Researcher: The target is an antibiotic biosynthesis monooxygenase from Acidisoma, possibly a single domain of it, and the binder is a nanobody.

Target sequence: MTKPIDILAVLPLRAGYENDIFAAAMRCALESRKEAGCLMYQPYRSQGDHPKLVFIERWHDESAIAFHENTPHFKAFIAFTEGKLANPPEILRLDEIA

Starting nanobody: QVQLVESGGGLVQAGGSLRLSCAASGRTSSVLQMGWFRQAPGKERESVAAIRLFYGTTHYADSVKGRFTISRDNSKNTVYLQMNSLKPEDTAVYYCAAQSSADGYGPEDYEYWGQGTQVTVSS

Structure prediction before any mutation:
């Protein structure tokens, strides 16, 4: 069994798009959780006046991520974000500290 | 519907470095993976490197691992190929390519292609 892959994805939002983006993120999450290779997929909003959309994800392996990238729900979410982000997404691949 | 423009090719001595750039324009929101290919005279076009744009997964041909690095600048819809420790056998026309899926790394998997940029490595 390969080691799971932990992902932190941070999407800074342009003002005025927060509610629409959060709704789109939840739609994407609902479908993503149905993927066999998806071990965890949870959108969050950051606290404070200028919230960011944050995804915490866990995938079985690289092929699970590749499958996810080809799904209609991922492609629809990415297309929906066009023009609505304040900065490019920051994506961290994480190793657990013990 | 997606246009790719390479730059940065040229003549360099063995052991030297070059950085190739590929700027994407058009309907770039549908592009999920970009890559670099090369073709030397009399040879088939071969995969060099690829990157999946959202999650940043990279892939390299064995012949370039440790010498070449693919990277992306999402704000400019641009990918780069940093080529270090160049050898005469790296001489080729280098092509940028893009696909709307993340399924494979072969030339048959890519839908959009640039016109290519010549890299010549002299001994």
């Amino acid at each position: 069994m390969t080691k799971p892959i932990d992902i932190l994805a941070v999407l800074p939002l342009r003002a005025g798009y927060e509610n629409d983006i959060f709704a789109a993120a939840m739609r994407c999450a609902l479908e993503s959780r149905k993927e066999a290779g998806c071990l965890m997929y949870q959108p969050y909003r950051s606290q404070g006046d200028h919230p960011k959309l944050v995804f915490i994800e866990r995938w079985h392996d690289e092929s699970a991520i590749a499958f996810h990238e080809n799904t209609p729900h991922f492609k629809a979410f990415i297309a929906f974000t066009e023009g609505k982000l304040a900065n490019p997404p920051e994506i961290l691949r994480l190793d657990e500290i013990a | 519907q997606v246009q790719l423009v390479e730059s940065g090719g040229g003549l360099v001595q063995a052991g030297g470095s070059l950085r190739l750039s590929c700027a994407a324009s058009g309907r770039t929101s549908s592009v999920l993976q970009m890559g670099w290919f090369r073709q030397a005279p009399g040879k088939e076009r071969e995969s060099v490197a690829a990157i999946r744009l959202f999650y940043g997964t990279t892939h390299y041909a064995d012949s370039v691992k440790g010498r070449f690095t693919i990277s992306r600048d999402n704000s400019k819809n641009t990918v780069y190929l940093q080529m270090n420790s160049l050898k005469p056998e790296d001489t080729a026309v280098y092509y940028c390519a893009a696909q709307s899926s993340a399924d494979g790394y072969g030339p048959e998997d890519y839908e959009y292609w640039g016109q290519g940029t010549q890299v010549t490595v002299s001994s």

How does the starting design sit?

Modeller: Every structure and binding verdict here comes from computation, with nothing measured. Numbering is sequential along each chain, not an antibody scheme.

In CDR2, Phe54 lies against the target's Phe74, Ile78, Pro89 and Ile91. Tyr55 nestles among target Ile7, Ile65, Glu69 and Phe74, hydrogen-bonding to Glu57 and His68 and, through a backbone bond, Arg93. Arg52 forms salt bridges with target Glu62 and Glu69, while Thr57 hydrogen-bonds to Glu62 and Arg93.

In CDR1, Ser29 hydrogen-bonds to target Glu82 and Leu32 touches Lys75. In CDR3, Ala102 and Asp103 hydrogen-bond to target Asn70. Each variant mutates the incumbent, the best nanobody so far, and is compared with it.

Researcher: What happens with Leu32Tyr/Phe54Met/Thr57Met?

Modeller: It ranks far worse, and no reliable binding arrangement emerges. Methionine replaces both the ring in the target's hydrophobic patch and the hydroxyl that bonded to Glu62 and Arg93, while tyrosine adds bulk by Lys75. Any of these could be responsible.

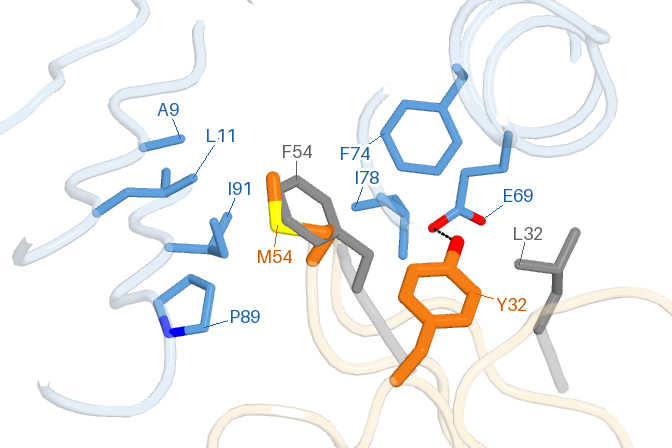
Phe54Met and Leu32Tyr near target Phe74, Ile78 and Ile91, with old side chains gray, new ones orange and target residues blue. In every panel, a dashed line is a polar contact in that particular model; only those that persist from model to model count as bonds in the text.

Researcher: And Arg52Phe?

Modeller: This is predicted to weaken binding. Phenylalanine touches target Glu69 and Asn70 but cannot form arginine's salt bridges. The Thr57 bond to target Glu62 and the CDR3 bonds to Asn70 also disappear. Gains elsewhere, including a salt bridge from binder Arg27 to target Glu82, do not compensate, suggesting that this acidic spot favors a positive partner.

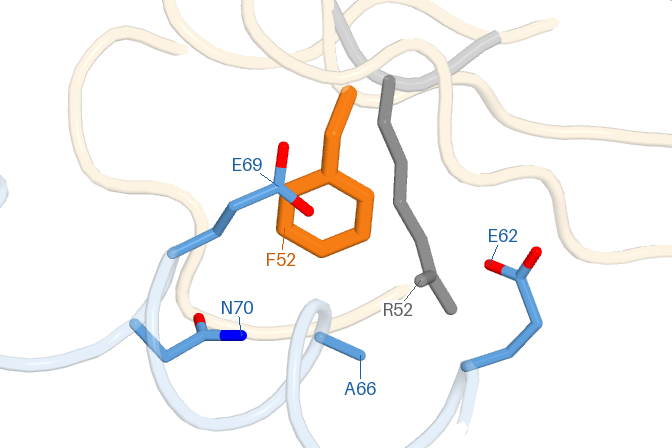
Arg52Phe beside target Glu62, Ala66, Glu69 and Asn70.

Researcher: How about Thr57Lys/Ala102Val/Asp103Ser?

Modeller: It ranks better and becomes the incumbent. Val102 keeps the backbone bond to target Asn70 and adds contact with Glu69. Lys57 rests against target Glu62 and Arg93 without threonine's hydrogen bonds, Ser103 only grazes Asn70, and binder Arg52 now lies near the similarly charged Arg93. Added packing or less negative charge near the target's glutamates may outweigh those costs, but no mutation is isolated.

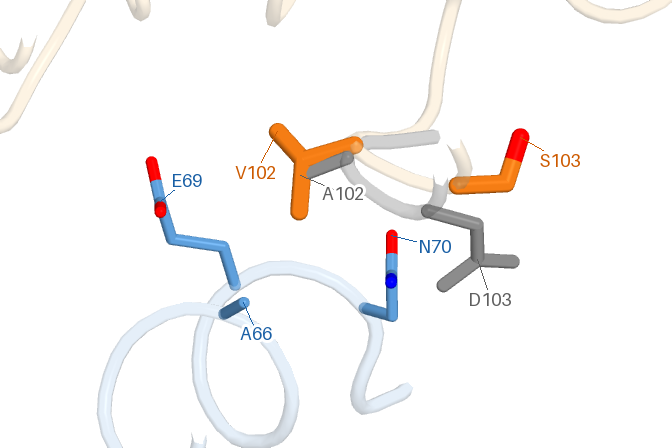
Ala102Val and Asp103Ser beside target Ala66, Glu69 and Asn70.

Researcher: What about Phe54Leu/Lys57Trp/Ser100Trp?

Modeller: The combination is predicted to be very damaging, leaving the placement uncertain. Leucine offers the hydrophobic patch less surface than phenylalanine. Bulky tryptophans replace Lys57, beside target Glu62, and Ser100, which had a backbone bond to Lys75. Lost packing and crowding are both plausible.

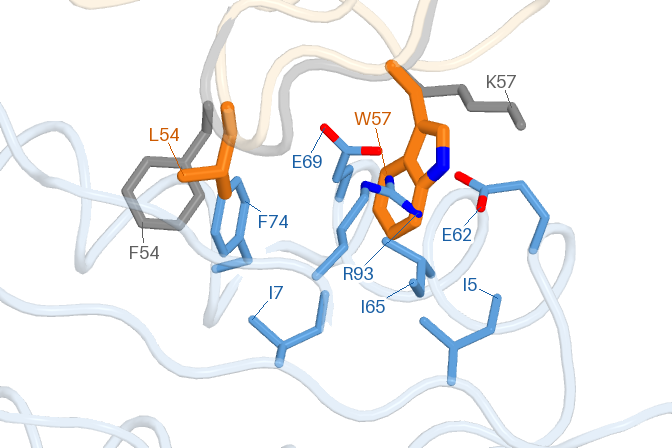
Lys57Trp and Phe54Leu superimposed on the incumbent, near target Glu62, Phe74 and Arg93.

Researcher: And Tyr55Phe/Lys57Gln/Ser103Asn?

Modeller: It ranks much worse. Phe55 keeps most of tyrosine's contacts but has no hydroxyl to bond with target Glu57. Gln57 hydrogen-bonds to target Arg93, Asn103 still just brushes Asn70, and Ser101 gains a bond to Lys75. Leaving the target's glutamate without its partner is the likeliest cost, though the other mutations may contribute.

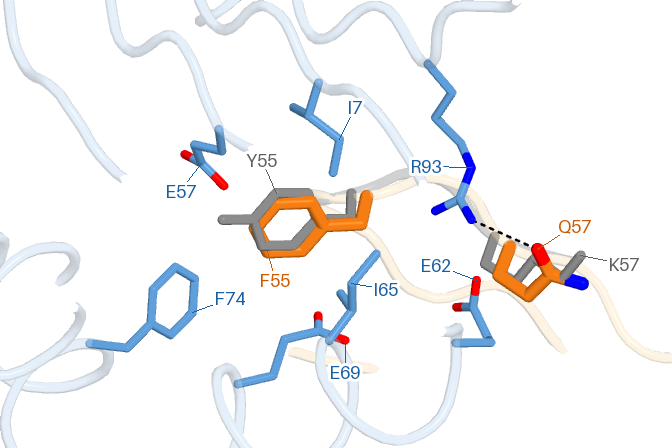
Tyr55Phe and Lys57Gln among target Ile7, Glu57, Glu62 and Arg93.

Researcher: What does Val31Thr do?

Modeller: It is predicted to be tolerated, ranking about level, so the incumbent stays. These similarly shaped side chains make no consistent target contact from this CDR1 position, which probably explains why a hydroxyl matters so little.

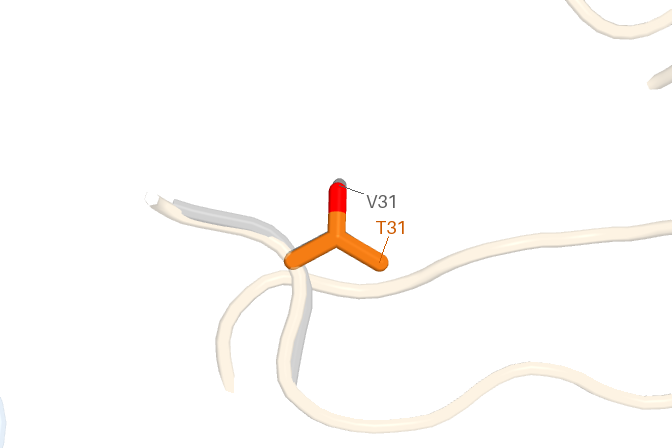
Val31Thr, with no target residue close enough to draw.

Researcher: And Gln99Arg?

Modeller: Binding is predicted to strengthen, and this becomes the incumbent. Neither side chain at this CDR3 position steadily touches the target, although nearby Ser101 gains a hydrogen bond to target Lys75. An effect on loop shape or overall charge is possible, but direct contacts do not explain the gain.

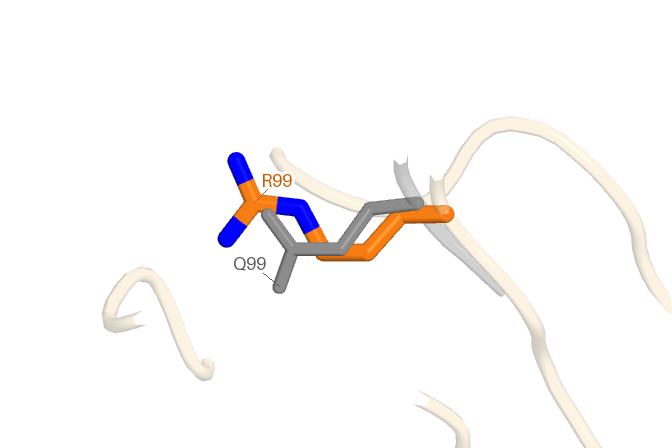
Gln99Arg, with no target residue within drawing range.

Researcher: What comes of Lys57Tyr/Ser100Thr/Ser101Asn?

Modeller: They are predicted to be advantageous, and all carry forward. In the previous incumbent Lys57 touched only target Glu62, whereas Tyr57 spreads across Glu62, Ile65 and Arg93. Thr100 retains the backbone bond to target Lys75, and Asn101 keeps its Lys75 bond while adding contact with Asn70.

Binder Gly56 also gains a backbone bond to target Arg93, framework Asn74 reaches target Pro88, and the close approach of binder Arg52 to Arg93 disappears. Broader packing and less repulsion could both help, so the credit belongs to the set.

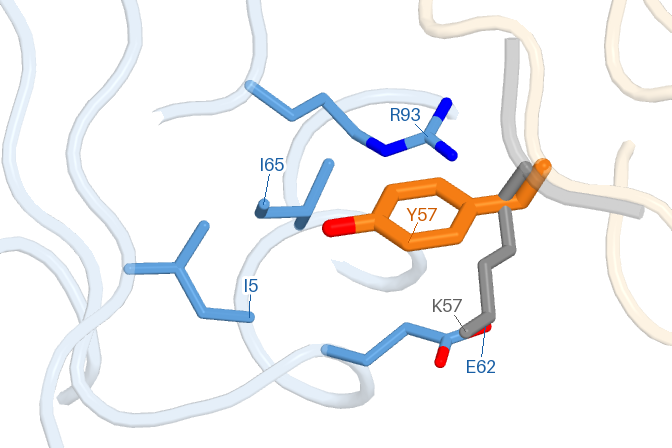
Lys57Tyr beside target Ile5, Glu62, Ile65 and Arg93.

Researcher: How does Val102Asp fare?

Modeller: It ranks far worse, with no dependable docking. Valine sat against target Ala66 and Glu69, with a backbone bond to Asn70. Aspartate probably forfeits that nonpolar packing and brings negative charge up to a glutamate.

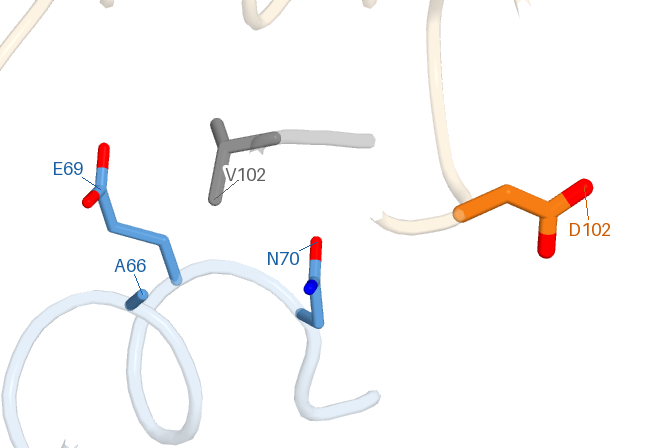
Val102Asp superimposed on the incumbent, beside target Ala66, Glu69 and Asn70.

Researcher: And Tyr57Phe/Val102Ala/Ser103Leu?

Modeller: Predicted binding weakens sharply. Phe57 touches the same target residues as tyrosine, but Ala102 loses valine's packing and backbone bond, merely skimming target Lys75. Leu103 lacks even serine's faint touch on Ala66, and Asn101 loses contact with Asn70. This suggests a loosened CDR3, although alanine did hold the backbone bond in the starting design, so context matters.

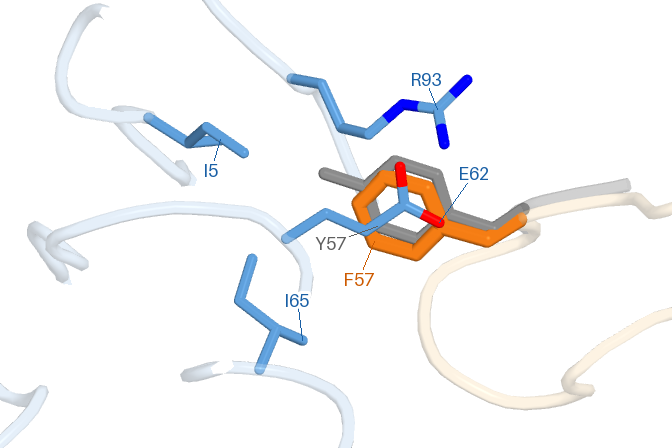
Tyr57Phe beside target Ile5, Glu62, Ile65 and Arg93.

Researcher: What about Arg52Pro/Phe54Leu/Tyr55Glu?

Modeller: This ranks far below the incumbent, and the nanobody docks differently. Pro52 and Leu54 make no lasting contact, while Glu55 leaves tyrosine's pocket to touch target Leu39 and form a salt bridge with Arg58. Removing the positive charge and both rings apparently leaves too little to hold the original site.

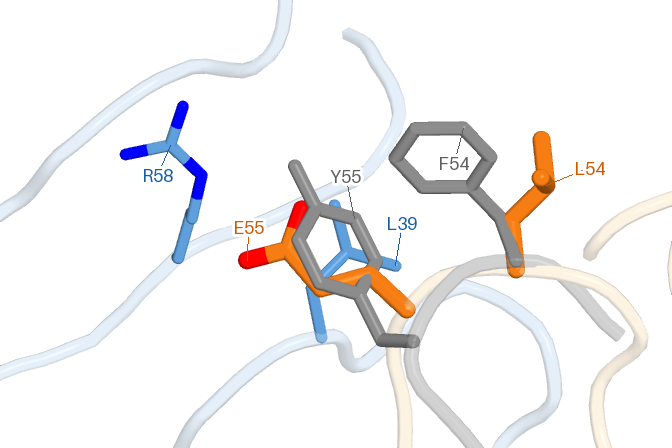
Tyr55Glu and Phe54Leu with the binders superimposed, near target Leu39 and Arg58.

Researcher: And Val102Gln?

Modeller: The prediction is much weaker binding, without a trustworthy placement. Glutamine is neutral, so charge repulsion cannot explain both this result and aspartate's. The spot against target Ala66 and Glu69 seems to suit a compact, nonpolar side chain.

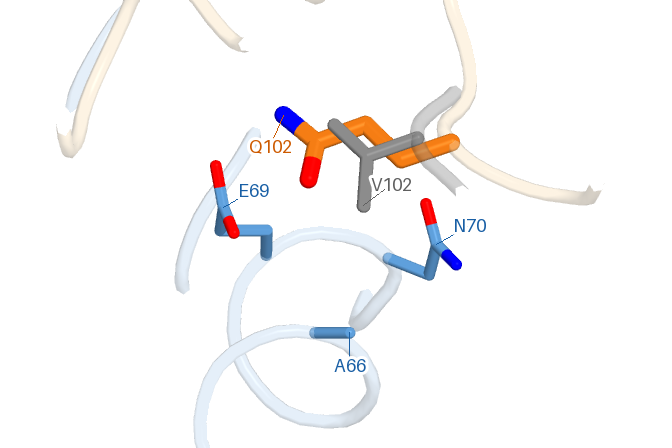
Val102Gln superimposed on the incumbent, near target Ala66, Glu69 and Asn70.

Researcher: How about Leu32Asp/Phe54Ile/Val102Ser?

Modeller: It ranks much worse, and its position is unresolved. Polar groups replace the nonpolar contacts with target Lys75 and Ala66, while isoleucine replaces the ring against Phe74. Aspartate could in principle pair with Lys75, but any such benefit appears outweighed, perhaps by lost packing.

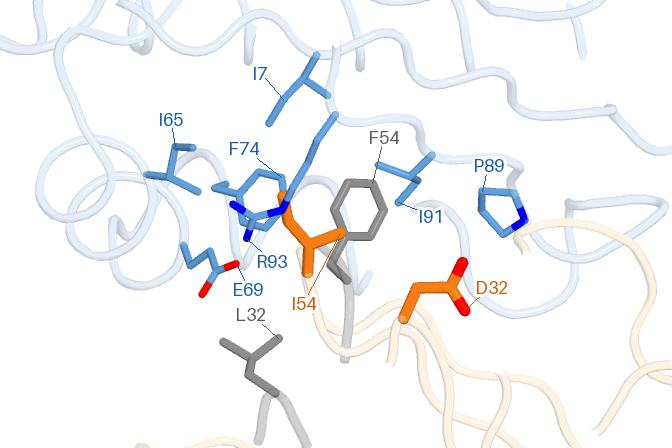
Phe54Ile and Leu32Asp near target Phe74, Pro89 and Ile91.

Researcher: What does Tyr55Leu do?

Modeller: On its own it is predicted to be severely damaging, and no convincing complex forms. Leucine is hydrophobic, but lacks both the flat ring that fitted among target Ile7, Ile65 and Phe74 and the hydroxyl that reached Glu57. Together with the phenylalanine variant, this suggests that hydrophobicity alone is insufficient here.

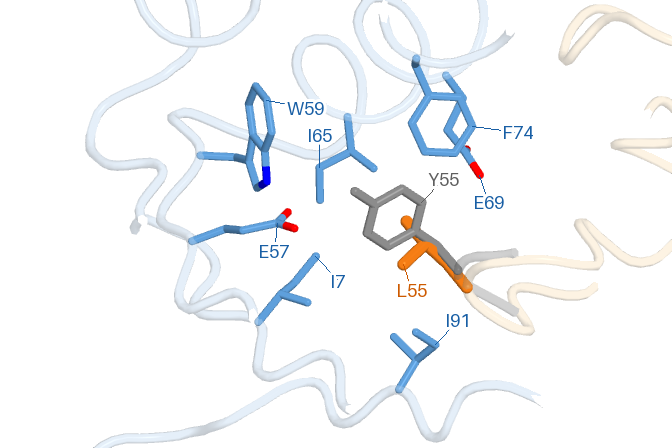
Tyr55Leu among target Ile7, Glu57, Ile65 and Phe74.

Researcher: And Ser29Thr/Tyr55Glu/Tyr57Arg?

Modeller: The ranking is far worse, with no settled orientation. Glu55 would put negative charge in a largely hydrophobic pocket beside target Glu57, and Arg57 positive charge beside target Arg93. Both look riskier than adding a methyl to Ser29 by target Glu82, though their effects cannot be separated.

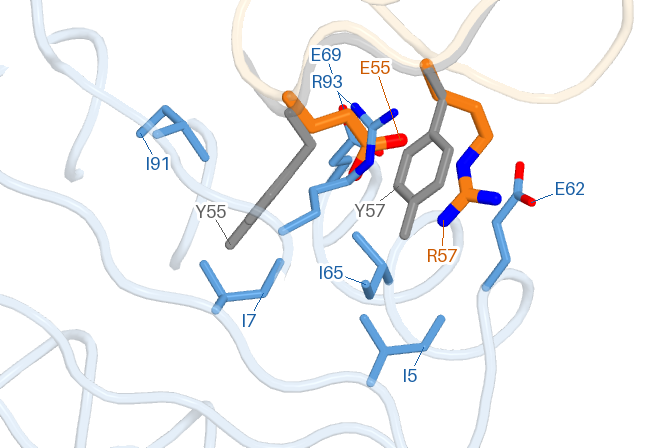
Tyr55Glu and Tyr57Arg superimposed on the incumbent, near target Ile7, Glu62, Ile65 and Arg93.

Researcher: What happens with Phe54Trp/Gly56Asp/Asn101Gly?

Modeller: These are predicted to weaken binding greatly. Trp54 keeps phenylalanine's contacts and reaches target Leu11, while Leu32 gains contact with Phe74. However, Asp56 loses the backbone bond to target Arg93, Gly101 scarcely meets Asn70 or Lys75, and Tyr57 loses Ile65. Those losses may outweigh the extra packing, so tryptophan itself remains unjudged.

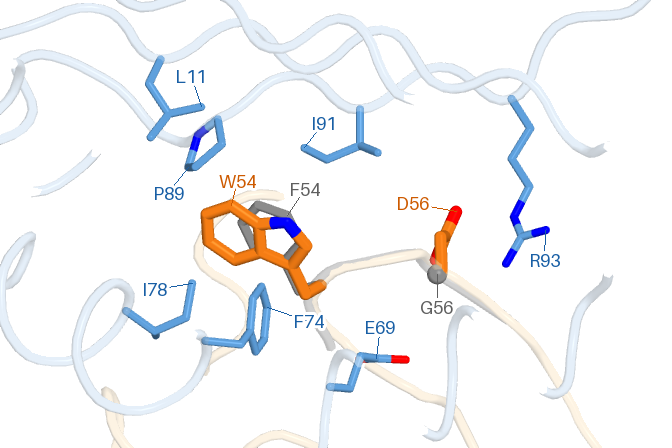
Phe54Trp and Gly56Asp near target Leu11, Phe74, Ile91 and Arg93.

Researcher: And Arg52Lys/Tyr55Gly/Ser103Asp?

Modeller: It ranks far worse and lacks a credible binding mode. Lysine preserves the charge facing target Glu62 and Glu69, and aspartate, present at 103 in the starting design, replaces a serine that only grazed Ala66. Glycine empties tyrosine's pocket, which is probably the largest cost.

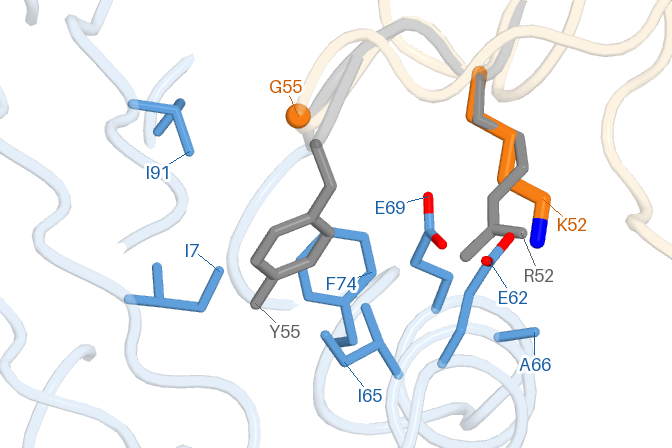
Tyr55Gly and Arg52Lys superimposed on the incumbent, near target Ile7, Glu62, Glu69 and Phe74.

Researcher: What about Ser29Asp/Phe54Leu/Tyr57Val?

Modeller: This is predicted to be highly damaging, with no clear placement. Aspartate would face target Glu82 with a like charge where serine made a hydrogen bond. Smaller side chains also replace the rings against target Phe74 and Ile65, so repulsion and poorer packing may both contribute.

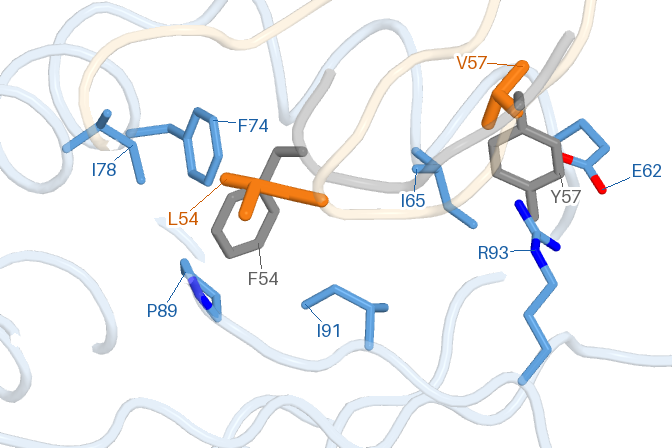
Phe54Leu and Tyr57Val near target Glu62, Ile65, Phe74 and Arg93.

Researcher: Which design comes out best?

Modeller: The incumbent carrying Thr57Tyr/Gln99Arg/Ser100Thr/Ser101Asn/Ala102Val/Asp103Ser. It ranks far better than the start and has a confidently predicted interface.

Final nanobody: QVQLVESGGGLVQAGGSLRLSCAASGRTSSVLQMGWFRQAPGKERESVAAIRLFYGYTHYADSVKGRFTISRDNSKNTVYLQMNSLKPEDTAVYYCAARTNVSGYGPEDYEYWGQGTQVTVSS

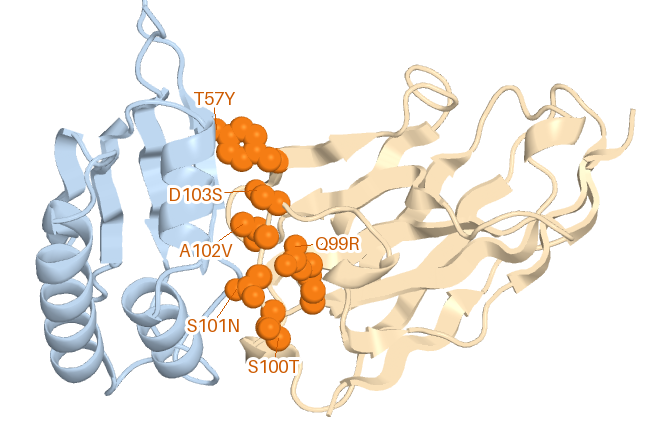
The final complex, with the target pale blue, the binder pale orange and side chains that differ from the start as orange spheres.

Researcher: So what does this target want from a binder?

Modeller: The predictions favor an interface centered on CDR2: tyrosine at 55, filling a hydrophobic pocket and bonding to target Glu57, and arginine at 52, bridging target Glu62 and Glu69. In CDR3 they favor compact, nonpolar valine at 102 against target Ala66 and Glu69, and arginine at 99, apparently acting indirectly.

Evidence from combined mutations also supports phenylalanine at 54 on the patch around target Phe74, glycine at 56 and tyrosine at 57 beside Arg93, and Thr100 and Asn101 bonding to Lys75. Ser29 and Leu32 supply contacts at the edge.

The predictions argue against losing the ring or hydroxyl at 55, removing the charge at 52, or putting polar side chains at 102. Shrinking the ring at 54 and placing acidic residues beside the target's glutamates also look unfavorable.